# A nanobody against MoaC, side chain by side chain

Let's begin with a tyrosine. It sits on a helix of our target, just after a pair of lysines, and in the starting design the nanobody's framework, CDR2 and CDR3 all meet it. The target is MoaC, the probable cyclic pyranopterin monophosphate synthase of Pyrobaculum aerophilum.

Here is the target: MIVDISKKPDVFRYARASANADVKKCNTAVAAKAATVASRYLPFLHPLPLSATAWCKDGKFYVEGIAHWQTGVEMDVLFGVLVGLLGSGAVKIENLRVEIKQKQTTPPIIENVNTSEAPITREGDLVASAYGRMKVVNLDIVKNPVEKGHPIYAAQTAAALNAKRLCELLGGPCPSVQHFKIEIITSDSVEVRTFIKARDITPAPEALFSAGVALLTIWDMIKKYEKDENGQYPYTYISELHLD

And here is the starting nanobody: EVQLVESGGGLVQPGGSLTLSCAASGFTFSEYDLAWYRQAPGKKRELVAAIYSGGSTLYMDSVKGRFTISRDNAKNSVYLQMNSLRAEDTAVYYCARDLGYDEYFDYWGQGTLVTVSS

This is the structural model for those sequences.
């Protein structure tokens, strides 16, 4: 279910997300673009008119966004960080999190706009596996149907669809997916493992992307319960996401 | 203007029962999701159960089969029936309302203490 927001008022919505990764060049243009279309990839997000900015500093990749709209922008900017890092060639991503989200009655200021593009390399094995781990407050919710649907089953479906869709965001040649497998388990955290075979080019970015999408889909479906009384996420984040 | 007032806490023996109540005012009660949270000394506040505006329910595994959340929209009240109480259920219990439209729980009562002790 996509939540009924038909009576919800517009306010200015701001969020900033970040992750740690060691990349040579940051693809900030891809990140900002991906944030603006995140609702096409994360199945329970409401569409919104997002303005987004991305940058790198001191080993961290950032995306921030603003909209004057009915819904918050934190999932959109998280998606922007994920795609931006994959478009920057990252094979290991740590601490993908919301740094802050805010609602306000006046427009926030977004500093801009150093956009750059990095080449996307598709060399590597035609079989790829990825692992991701997400810390959550409410593991029991992840294992049970919520009003939006079942978080694990929704994440499996979203990951499978998105395994074929990363090149819409990155451009360039697309792997012809021959096999996709996903496993999601709950231990002291939510863990995901993806496995992809492709015909002609490495699906390593797609293995990471599909794992990240699974975790972000779960996060989005449970986010009401993960936020503290100030609407922040102090204990919810993707701690690691990497190729095997 | 939004108020949530919990009641019904107290001392109870292991295996016993209590009913917690939360009286709400200052908003259109039937349109909001309600939840019970609890906080034991030295621990983080944790979700216990939620009831959606549409009437469906969610329970944490630690309380499934023992606790029942319900709402009475005519009385602007949400209830937590607690059966088969255990020592680990000792906590301050809070009633909470979401901000609206799947946001988050930002309106909280003052809490009611439940002590499970022999």
């Amino acid at each position: 279910m996509i939540v009924d927001i038909s009576k919800k008022p517009d306010v200015f919505r701001y969020a900033r997300a970040s992750a740690n990764a060691d990349v040579k060049k940051c693809n900030t243009a891809v990140a900002a673009k991906a944030a603006t279309v995140a609702s096409r990839y994360l199945p329970f997000l409401h569409p919104l008119p997002l303005s987004a900015t991305a940058w790198c500093k001191d080993g961290k990749f950032y995306v921030e966004g603003i909209a004057h709209w009915q819904t918050g922008v934190e999932m959109d900017v998280l998606f922007g960080v994920l795609v931006g890092l994959l478009g920057s060639g990252a094979v290991k991503i740590e601490n993908l999190r919301v740094e802050i989200k805010q609602k306000q009655t006046t427009p926030p200021i977004i500093e801009n706009v150093n956009t750059s593009e990095a080449p996307i390399t598709r060399e590597g094995d035609l079989v790829a596996s990825a692992y991701g781990r997400m810390k959550v407050v409410n593991l029991d919710i992840v294992k049970n149907p919520v009003e939006k649907g079942h978080p694990i089953y929704a994440a499996q479906t979203a990951a499978a669809l998105n395994a074929k869709r990363l090149c819409e965001l990155l451009g360039g040649p697309c792997p012809s997916v021959q096999h996709f497998k996903i496993e999601i388990i709950t231990s002291d955290s939510v863990e995901v493992r993806t496995f992809i075979k492709a015909r002609d080019i490495t699906p390593a970015p797609e293995a990471l992307f599909s794992a990240g999408v699974a975790l972000l889909t779960i996060w989005d479906m449970i986010k009401k319960y993960e936020k503290d009384e100030n609407g922040q996420y102090p204990y919810t984040y993707i701690s690691e996401l990497h190729l095997d | 203007e939004v108020q949530l007032v919990e009641s019904g806490g107290g001392l109870v023996q292991p295996g016993g029962s209590l009913t917690l109540s939360c009286a709400a005012s200052g908003f259109t009660f039937s349109e909001y999701d309600l939840a019970w949270y609890r906080q034991a000394p030295g621990k983080k506040r944790e979700l216990v159960a939620a009831i959606y505006s549409g009437g469906s329910t969610l329970y944490m595994d630690s309380v499934k089969g023992r606790f029942t959340i319900s709402r009475d929209n005519a009385k602007n009240s949400v209830y937590l029936q607690m059966n088969s109480l255990r020592a680990e259920d000792t906590a301050v219990y809070y009633c909470a309302r979401d901000l609206g439209y799947d946001e988050y729980f930002d309106y909280w009562g003052q809490g009611t203490l439940v002590t499970v002790s022999s």

Nothing here is measured in a lab: the structures are predicted, and every outcome is judged by computation. Numbering runs sequentially along each chain, without an antibody scheme.

Our tyrosine is the target's Y225, met by binder residues L47, Y52, L58 and F105. Next door, target K224 forms salt bridges with binder D33 and D98. Each variant is made from the best design so far, which I'll call the incumbent.

## CDR3 and the neighbourhood of Y225

We start with L99→S and D102→E, both in CDR3: a probable wash for predicted binding. The longer acid at 102 leaves target V3 and K148 and pairs with R13 and K103, while the binder's E103 takes over the bridge to K148. On so basic a surface, the charges seem simply to trade partners. We keep the starting design.

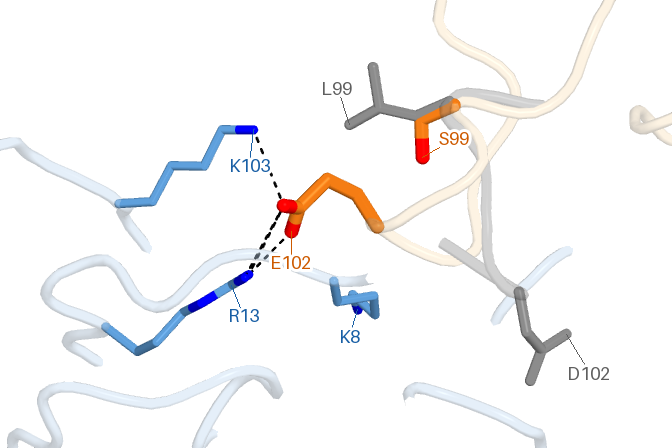
L99→S and D102→E, with the old binder laid onto the new pose, old side chains gray, new ones orange, and target K8, R13 and K103 blue. Here and below, any dashes link polar atoms that lie close in one sampled model; the text follows the consensus of the predictions, so the two can differ.

We try L99→N with G100→P, and binding rises slightly, per the model. Asparagine only grazes target K103, as leucine does, and proline brushes target K8 where glycine has no lasting contact. Binder Y101 shifts from target I5, K7 and K8 toward P9. Proline may stiffen the loop usefully, though we cannot separate the substitutions. Both go forward.

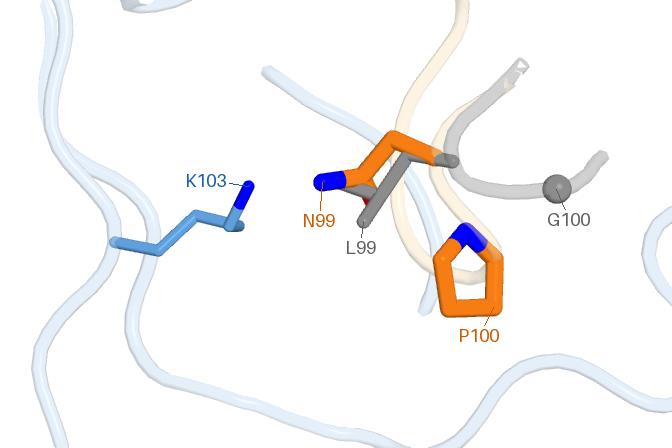
L99→N and G100→P, with target K103.

Following A50→Y in CDR2 and Y101→M in CDR3, the complex shows severely impaired predicted binding. The binder can no longer be placed reliably, so we have only the old contacts to read. Its A50 lightly touches target Y225, and its Y101 rests against target P9 and K103. Crowding at 50, losing the ring at 101, or both could be responsible.

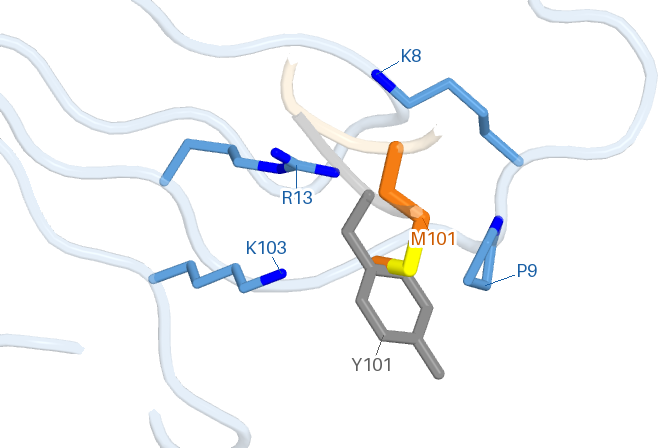
Y101→M, with target K8, P9, R13 and K103.

The form carrying S56→N and N99→S is predicted to perform on a par with the incumbent. Position 56, in CDR2, has no stable hold on the target with either side chain. At 99, a passing touch on target K103 gives way to a backbone hydrogen bond with target K8. Neither substitution is kept.

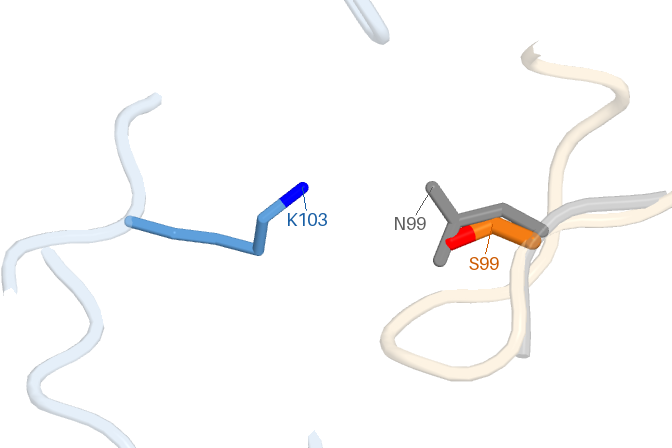
N99→S, with target K103.

The variant pairing A50→G with N99→S is thought to leave the binder better able to bind. Glycine gives up alanine's faint contact with target Y225, and S99 again bonds to target K8. Meanwhile binder Y52 gains a hydrogen bond to the backbone of target E147, and binder D98 settles against K224. Since the same serine has just featured in a tie, glycine may be letting CDR2 readjust, but it is not tested alone. This becomes the incumbent.

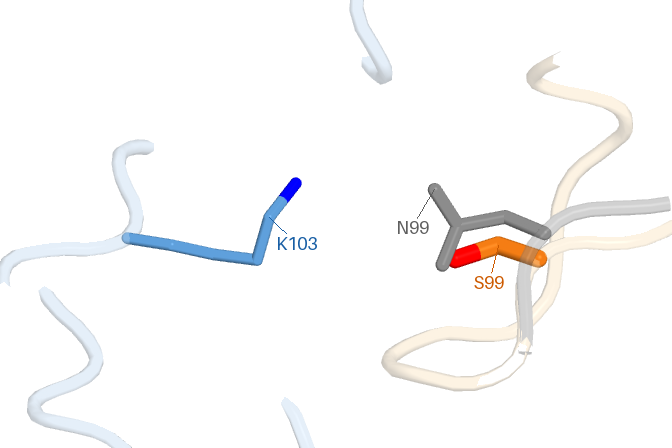
The N99→S substitution in this variant, beside target K103.

## Position 58 and the far end of CDR3

Now L58→Y, E103→M and F105→W together: a probable impairment, and a large one, with no trustworthy placement in the model. In the incumbent, L58 and F105 both lean on target Y225, while E103 forms salt bridges with target K148 and K223. Methionine cannot supply that charge, and the larger rings may not fit around the helix. Any of the three could be at fault.

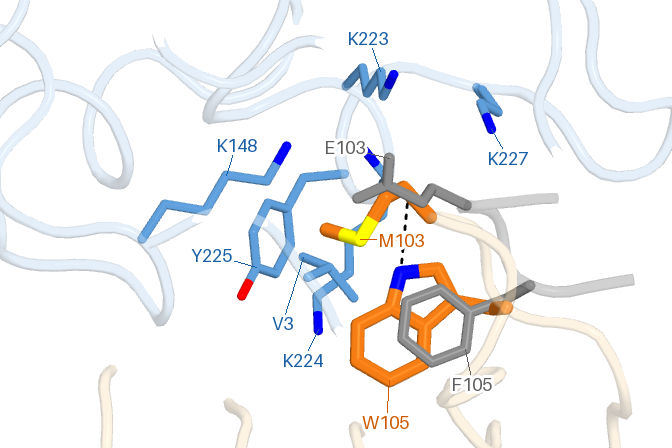
E103→M and F105→W, with target V3, K148, K223, K224, Y225 and K227.

We try L58→M with Y104→D, and modelled binding drops sharply. Methionine keeps leucine's contacts with target I141 and Y225. Binder Y104, however, lies along the target loop at K227, E229, N230 and G231, whereas aspartate merely skims K224 and K227. Framework contacts with target E229 and Y235 go too. I suspect position 104, where a broad ring becomes a short acid near acidic E229, though methionine is not cleared.

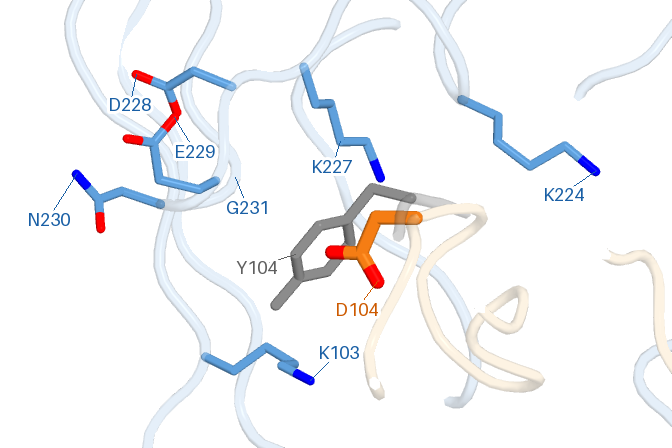
Y104→D, with target K103, K224 and the loop from K227 to G231.

## CDR2 and the target loop from P145 to E147

Following S56→Y, M60→A and Y107→S, the complex shows essentially unchanged binding in the prediction. Tyrosine reaches what serine does not, lying against target V146 and E147 and hydrogen bonding to the backbone of P145 and V146. But shortening framework M60 gives up packing against target N138 and D140. Position 107, in CDR3, stays disengaged either way. A gain and a loss may be cancelling, and the incumbent stays.

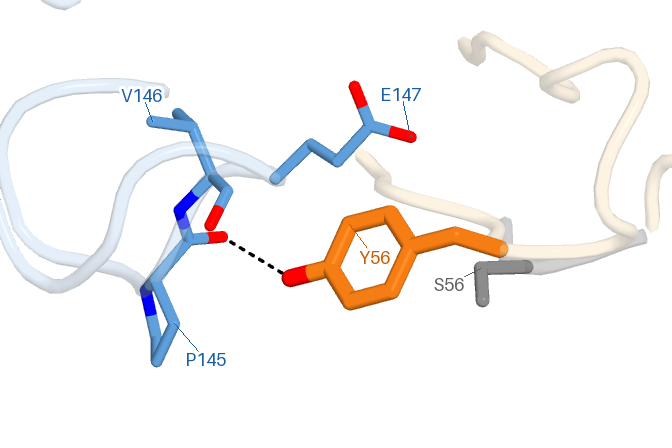
S56→Y, with target P145, V146 and E147.

The form with G50→A, S56→Y and Y107→S is computed to perform better than the incumbent. Y56 again reaches the target loop, this time with binder M60 intact, and the restored methyl at 50 sits against target Y225. S107 still has no partner. Compared with the previous variant, the advantage could come from alanine at 50, methionine at 60, or both. All three substitutions go forward.

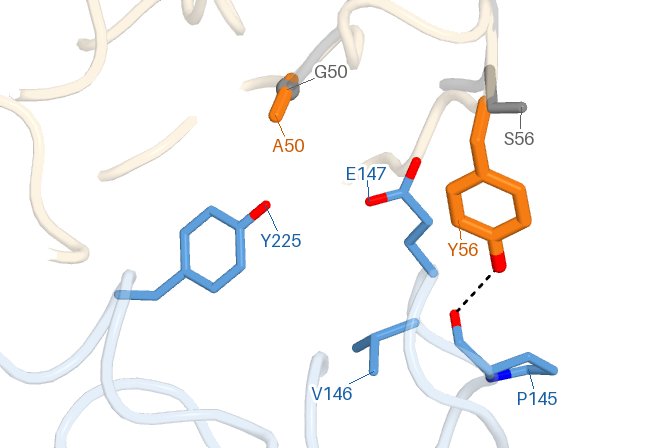
S56→Y and G50→A, with target P145, V146, E147 and Y225.

The Y56→K and D98→Y variant is expected to leave the binder less able to bind. Lysine hardly engages target V146 and E147, despite its complementary charge, and the hydrogen bond to P145 disappears. Tyrosine at 98 still touches target K224 but cannot form aspartate's salt bridge. Either loss is a plausible cause, and we keep neither substitution.

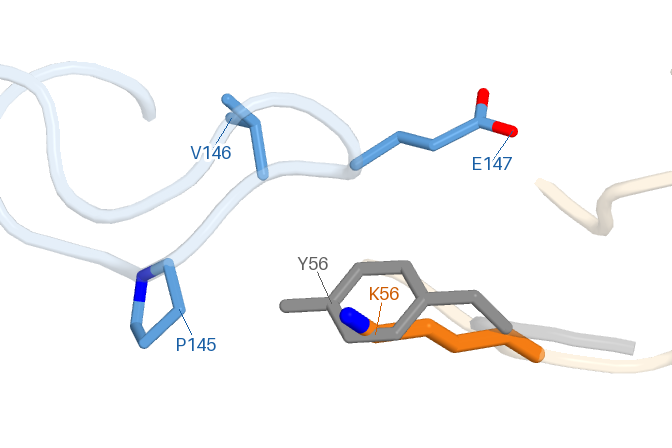
Y56→K, with target P145, V146 and E147.

In this model, Y32→H with Y56→W appears to leave the binder better at binding the target. Tryptophan gives up tyrosine's hydrogen bond but spreads its larger ring across target P145, V146 and E147. Position 32, in CDR1, makes no lasting contact before or after. The visible change is at 56, but that alone does not assign the credit. This is our new incumbent.

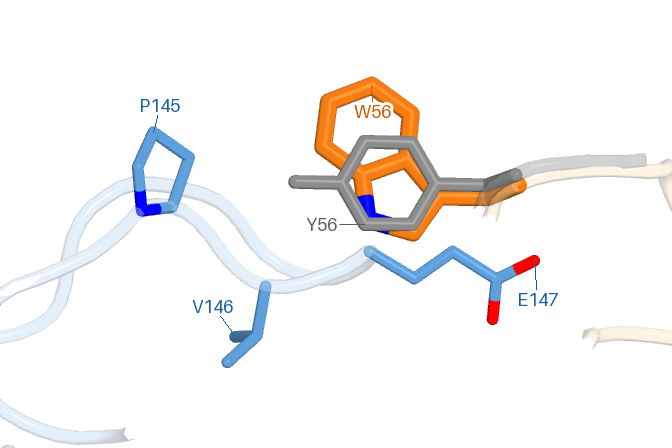
Y56→W, with target P145, V146 and E147.

Next, W56→Y on its own: a probable wash, by the prediction. Tyrosine recovers the bond to the backbone of target P145 and still covers V146 and E147. So the two rings serve about equally here. That hints at a role for binder H32 in the previous gain, although its contacts offer no explanation. W56 stays.

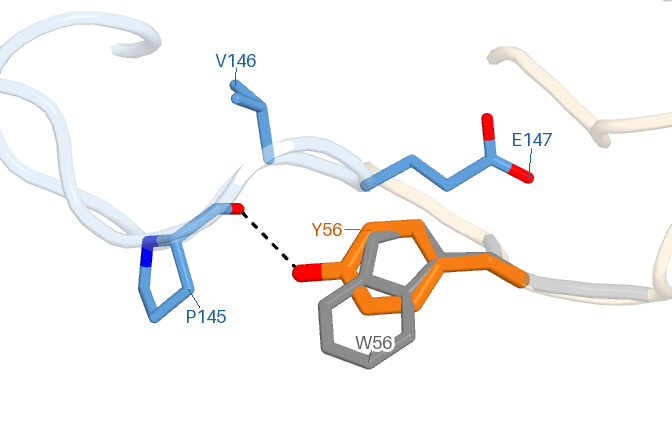
W56→Y, with target P145, V146 and E147.

## Position 99 in CDR3

We try S99→T, and binding drops, per the model. Neither residue holds the target steadily in this setting, and the only contact gained is a hydrogen bond from framework K44 to target Y235. The contacts don't explain the drop. Perhaps threonine's branched side chain disturbs the shape of the loop. We keep serine.

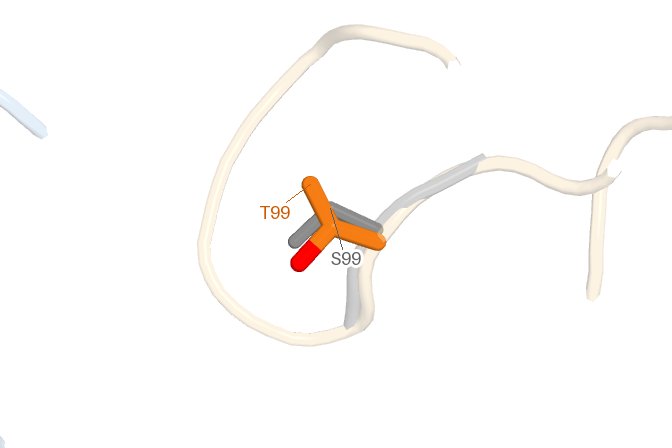
S99→T, with no target residue close enough to be drawn.

## CDR2 between V146 and Y225

Following H32→Y, A50→S and W56→Y, the modelled complex shows much the same binding. Serine keeps alanine's contact with target Y225 and adds a hydrogen bond to it, while Y56 again swaps packing against target P145 for a bond to its backbone. Elsewhere, binder Y52 gains a bond to target E147, and binder L58 leaves I141. A small polar residue seems acceptable at 50, but the incumbent stands.

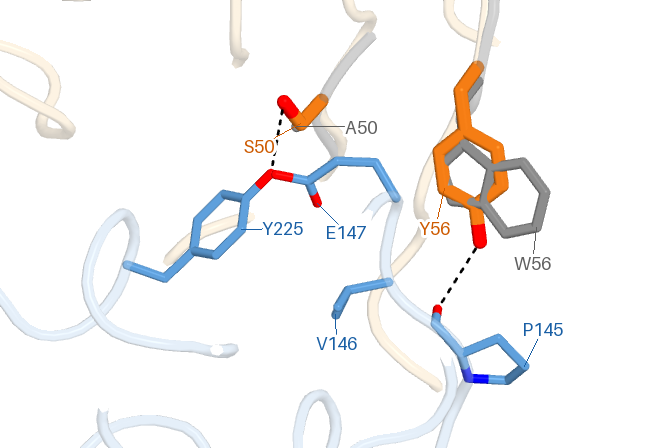
W56→Y and A50→S, with target P145, V146, E147 and Y225.

Against the target, the Y52→W form is predicted to perform level with the incumbent. Tyrosine already rests on target E147 and hydrogen bonds to Y225. Tryptophan touches and bonds to both, and reaches V146 as well. Notice that extra contacts need not mean a better design; accommodating the bigger ring may cost what it earns. Y52 stays.

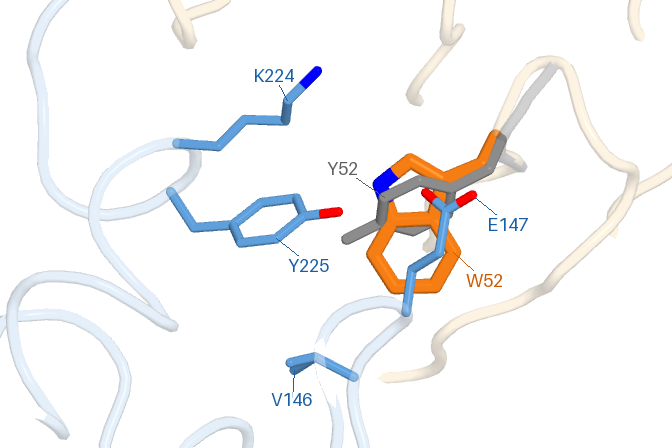
Y52→W, with target V146, E147, K224 and Y225.

The L58→I variant is thought to leave the binder slightly better able to bind. The side chain stays against target Y225 but exchanges I141 for V146, and binder E103 gains packing against target K223. Isoleucine is the same size as leucine but branches nearer the backbone, which may suit this hydrophobic spot a little better. This time the substitution is isolated, and we carry it forward.

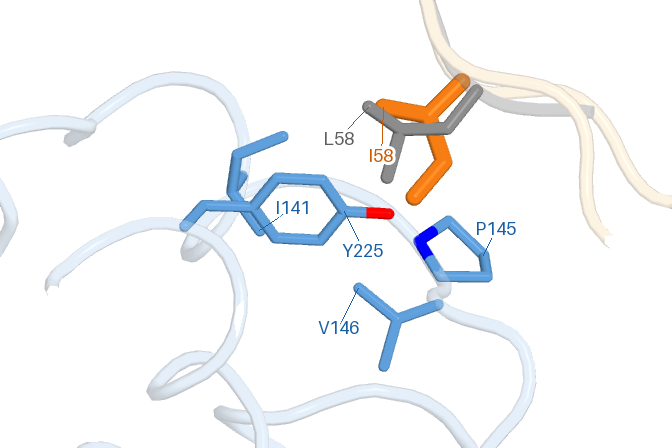
L58→I, with target I141, P145, V146 and Y225.

In this model, H32→N with I58→L appears to leave the binder worse at binding the target. Leucine moves back from target V146 to I141, presumably undoing the small gain we just saw, and framework M60 loses its packing against target D140. Neither residue at 32 has a steady partner, so any effect there is probably indirect. The incumbent is unchanged.

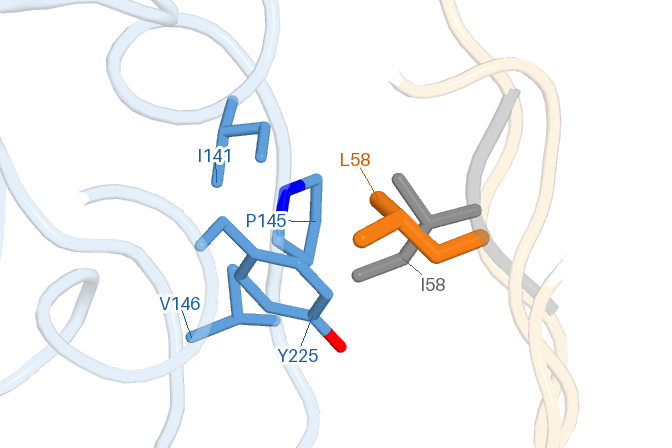
I58→L, with target I141, P145, V146 and Y225.

Now W56→Y, I58→L and S107→Y: a probable impairment of computed binding. Y56 makes its familiar bond to target P145, leucine loses V146 and keeps only Y225, and position 107 remains out of steady contact. Because W56→Y alone is roughly neutral, suspicion falls on 58 and 107, or on the combination. None of these is kept.

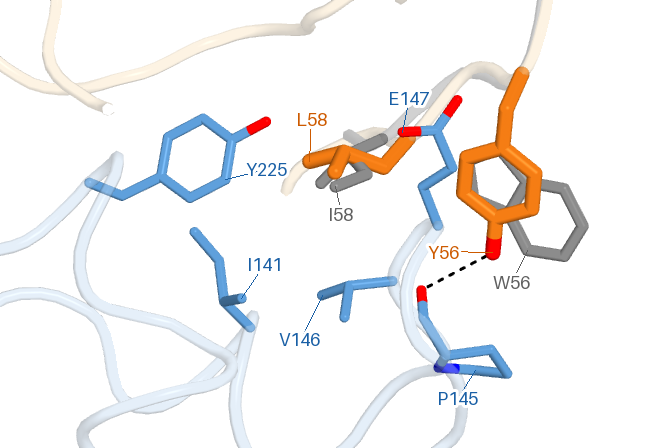
W56→Y and I58→L, with target I141, P145, V146, E147 and Y225.

## The whole interface

The best design overall is the incumbent established by L58→I. Relative to the start it carries Y32→H, S56→W, L58→I, L99→S, G100→P and Y107→S. It is predicted to bind far better, with a confidently modelled interface.

Here is its sequence: EVQLVESGGGLVQPGGSLTLSCAASGFTFSEHDLAWYRQAPGKKRELVAAIYSGGWTIYMDSVKGRFTISRDNAKNSVYLQMNSLRAEDTAVYYCARDSPYDEYFDSWGQGTLVTVSS

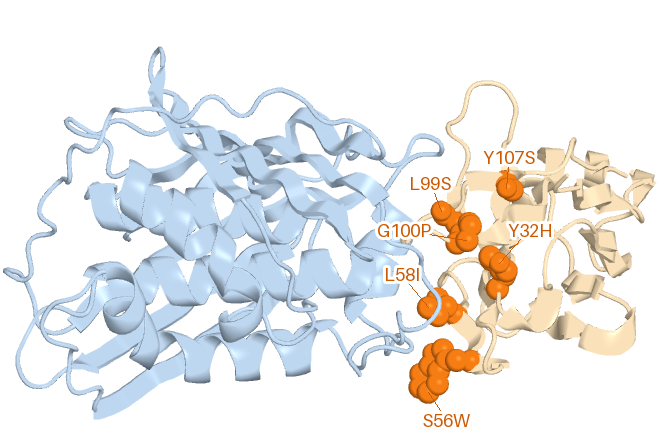
The whole final complex, with the target pale blue, the binder pale orange, and side chains that differ from the start as orange spheres.

So what does this target want? Around its Y225, the predictions favor a close hydrophobic fit from binder L47, F105 and I58, with isoleucine slightly ahead of leucine. They favor a small residue at 50, an aromatic at 52, and tryptophan or tyrosine at 56 to cover the target loop from P145 to E147.

The favored designs also meet the target's lysines with acids: binder D33 and D98 pair with K224, E103 with K148 and K223, and D102 with K101 and K227. They keep binder Y101 against target P9, Y104 along the loop from K227 to G231, and framework M60 beside target D140. Within CDR3, they carry serine at 99 and proline at 100.

The predictions argue directly against threonine at 99. The other warnings come from combined substitutions, so hold them more loosely: avoid bulky rings at 50 and 58, tryptophan at 105, lysine at 56, asparagine at 32, removing the acids at 98 and 103, and giving up the tyrosines at 101 and 104.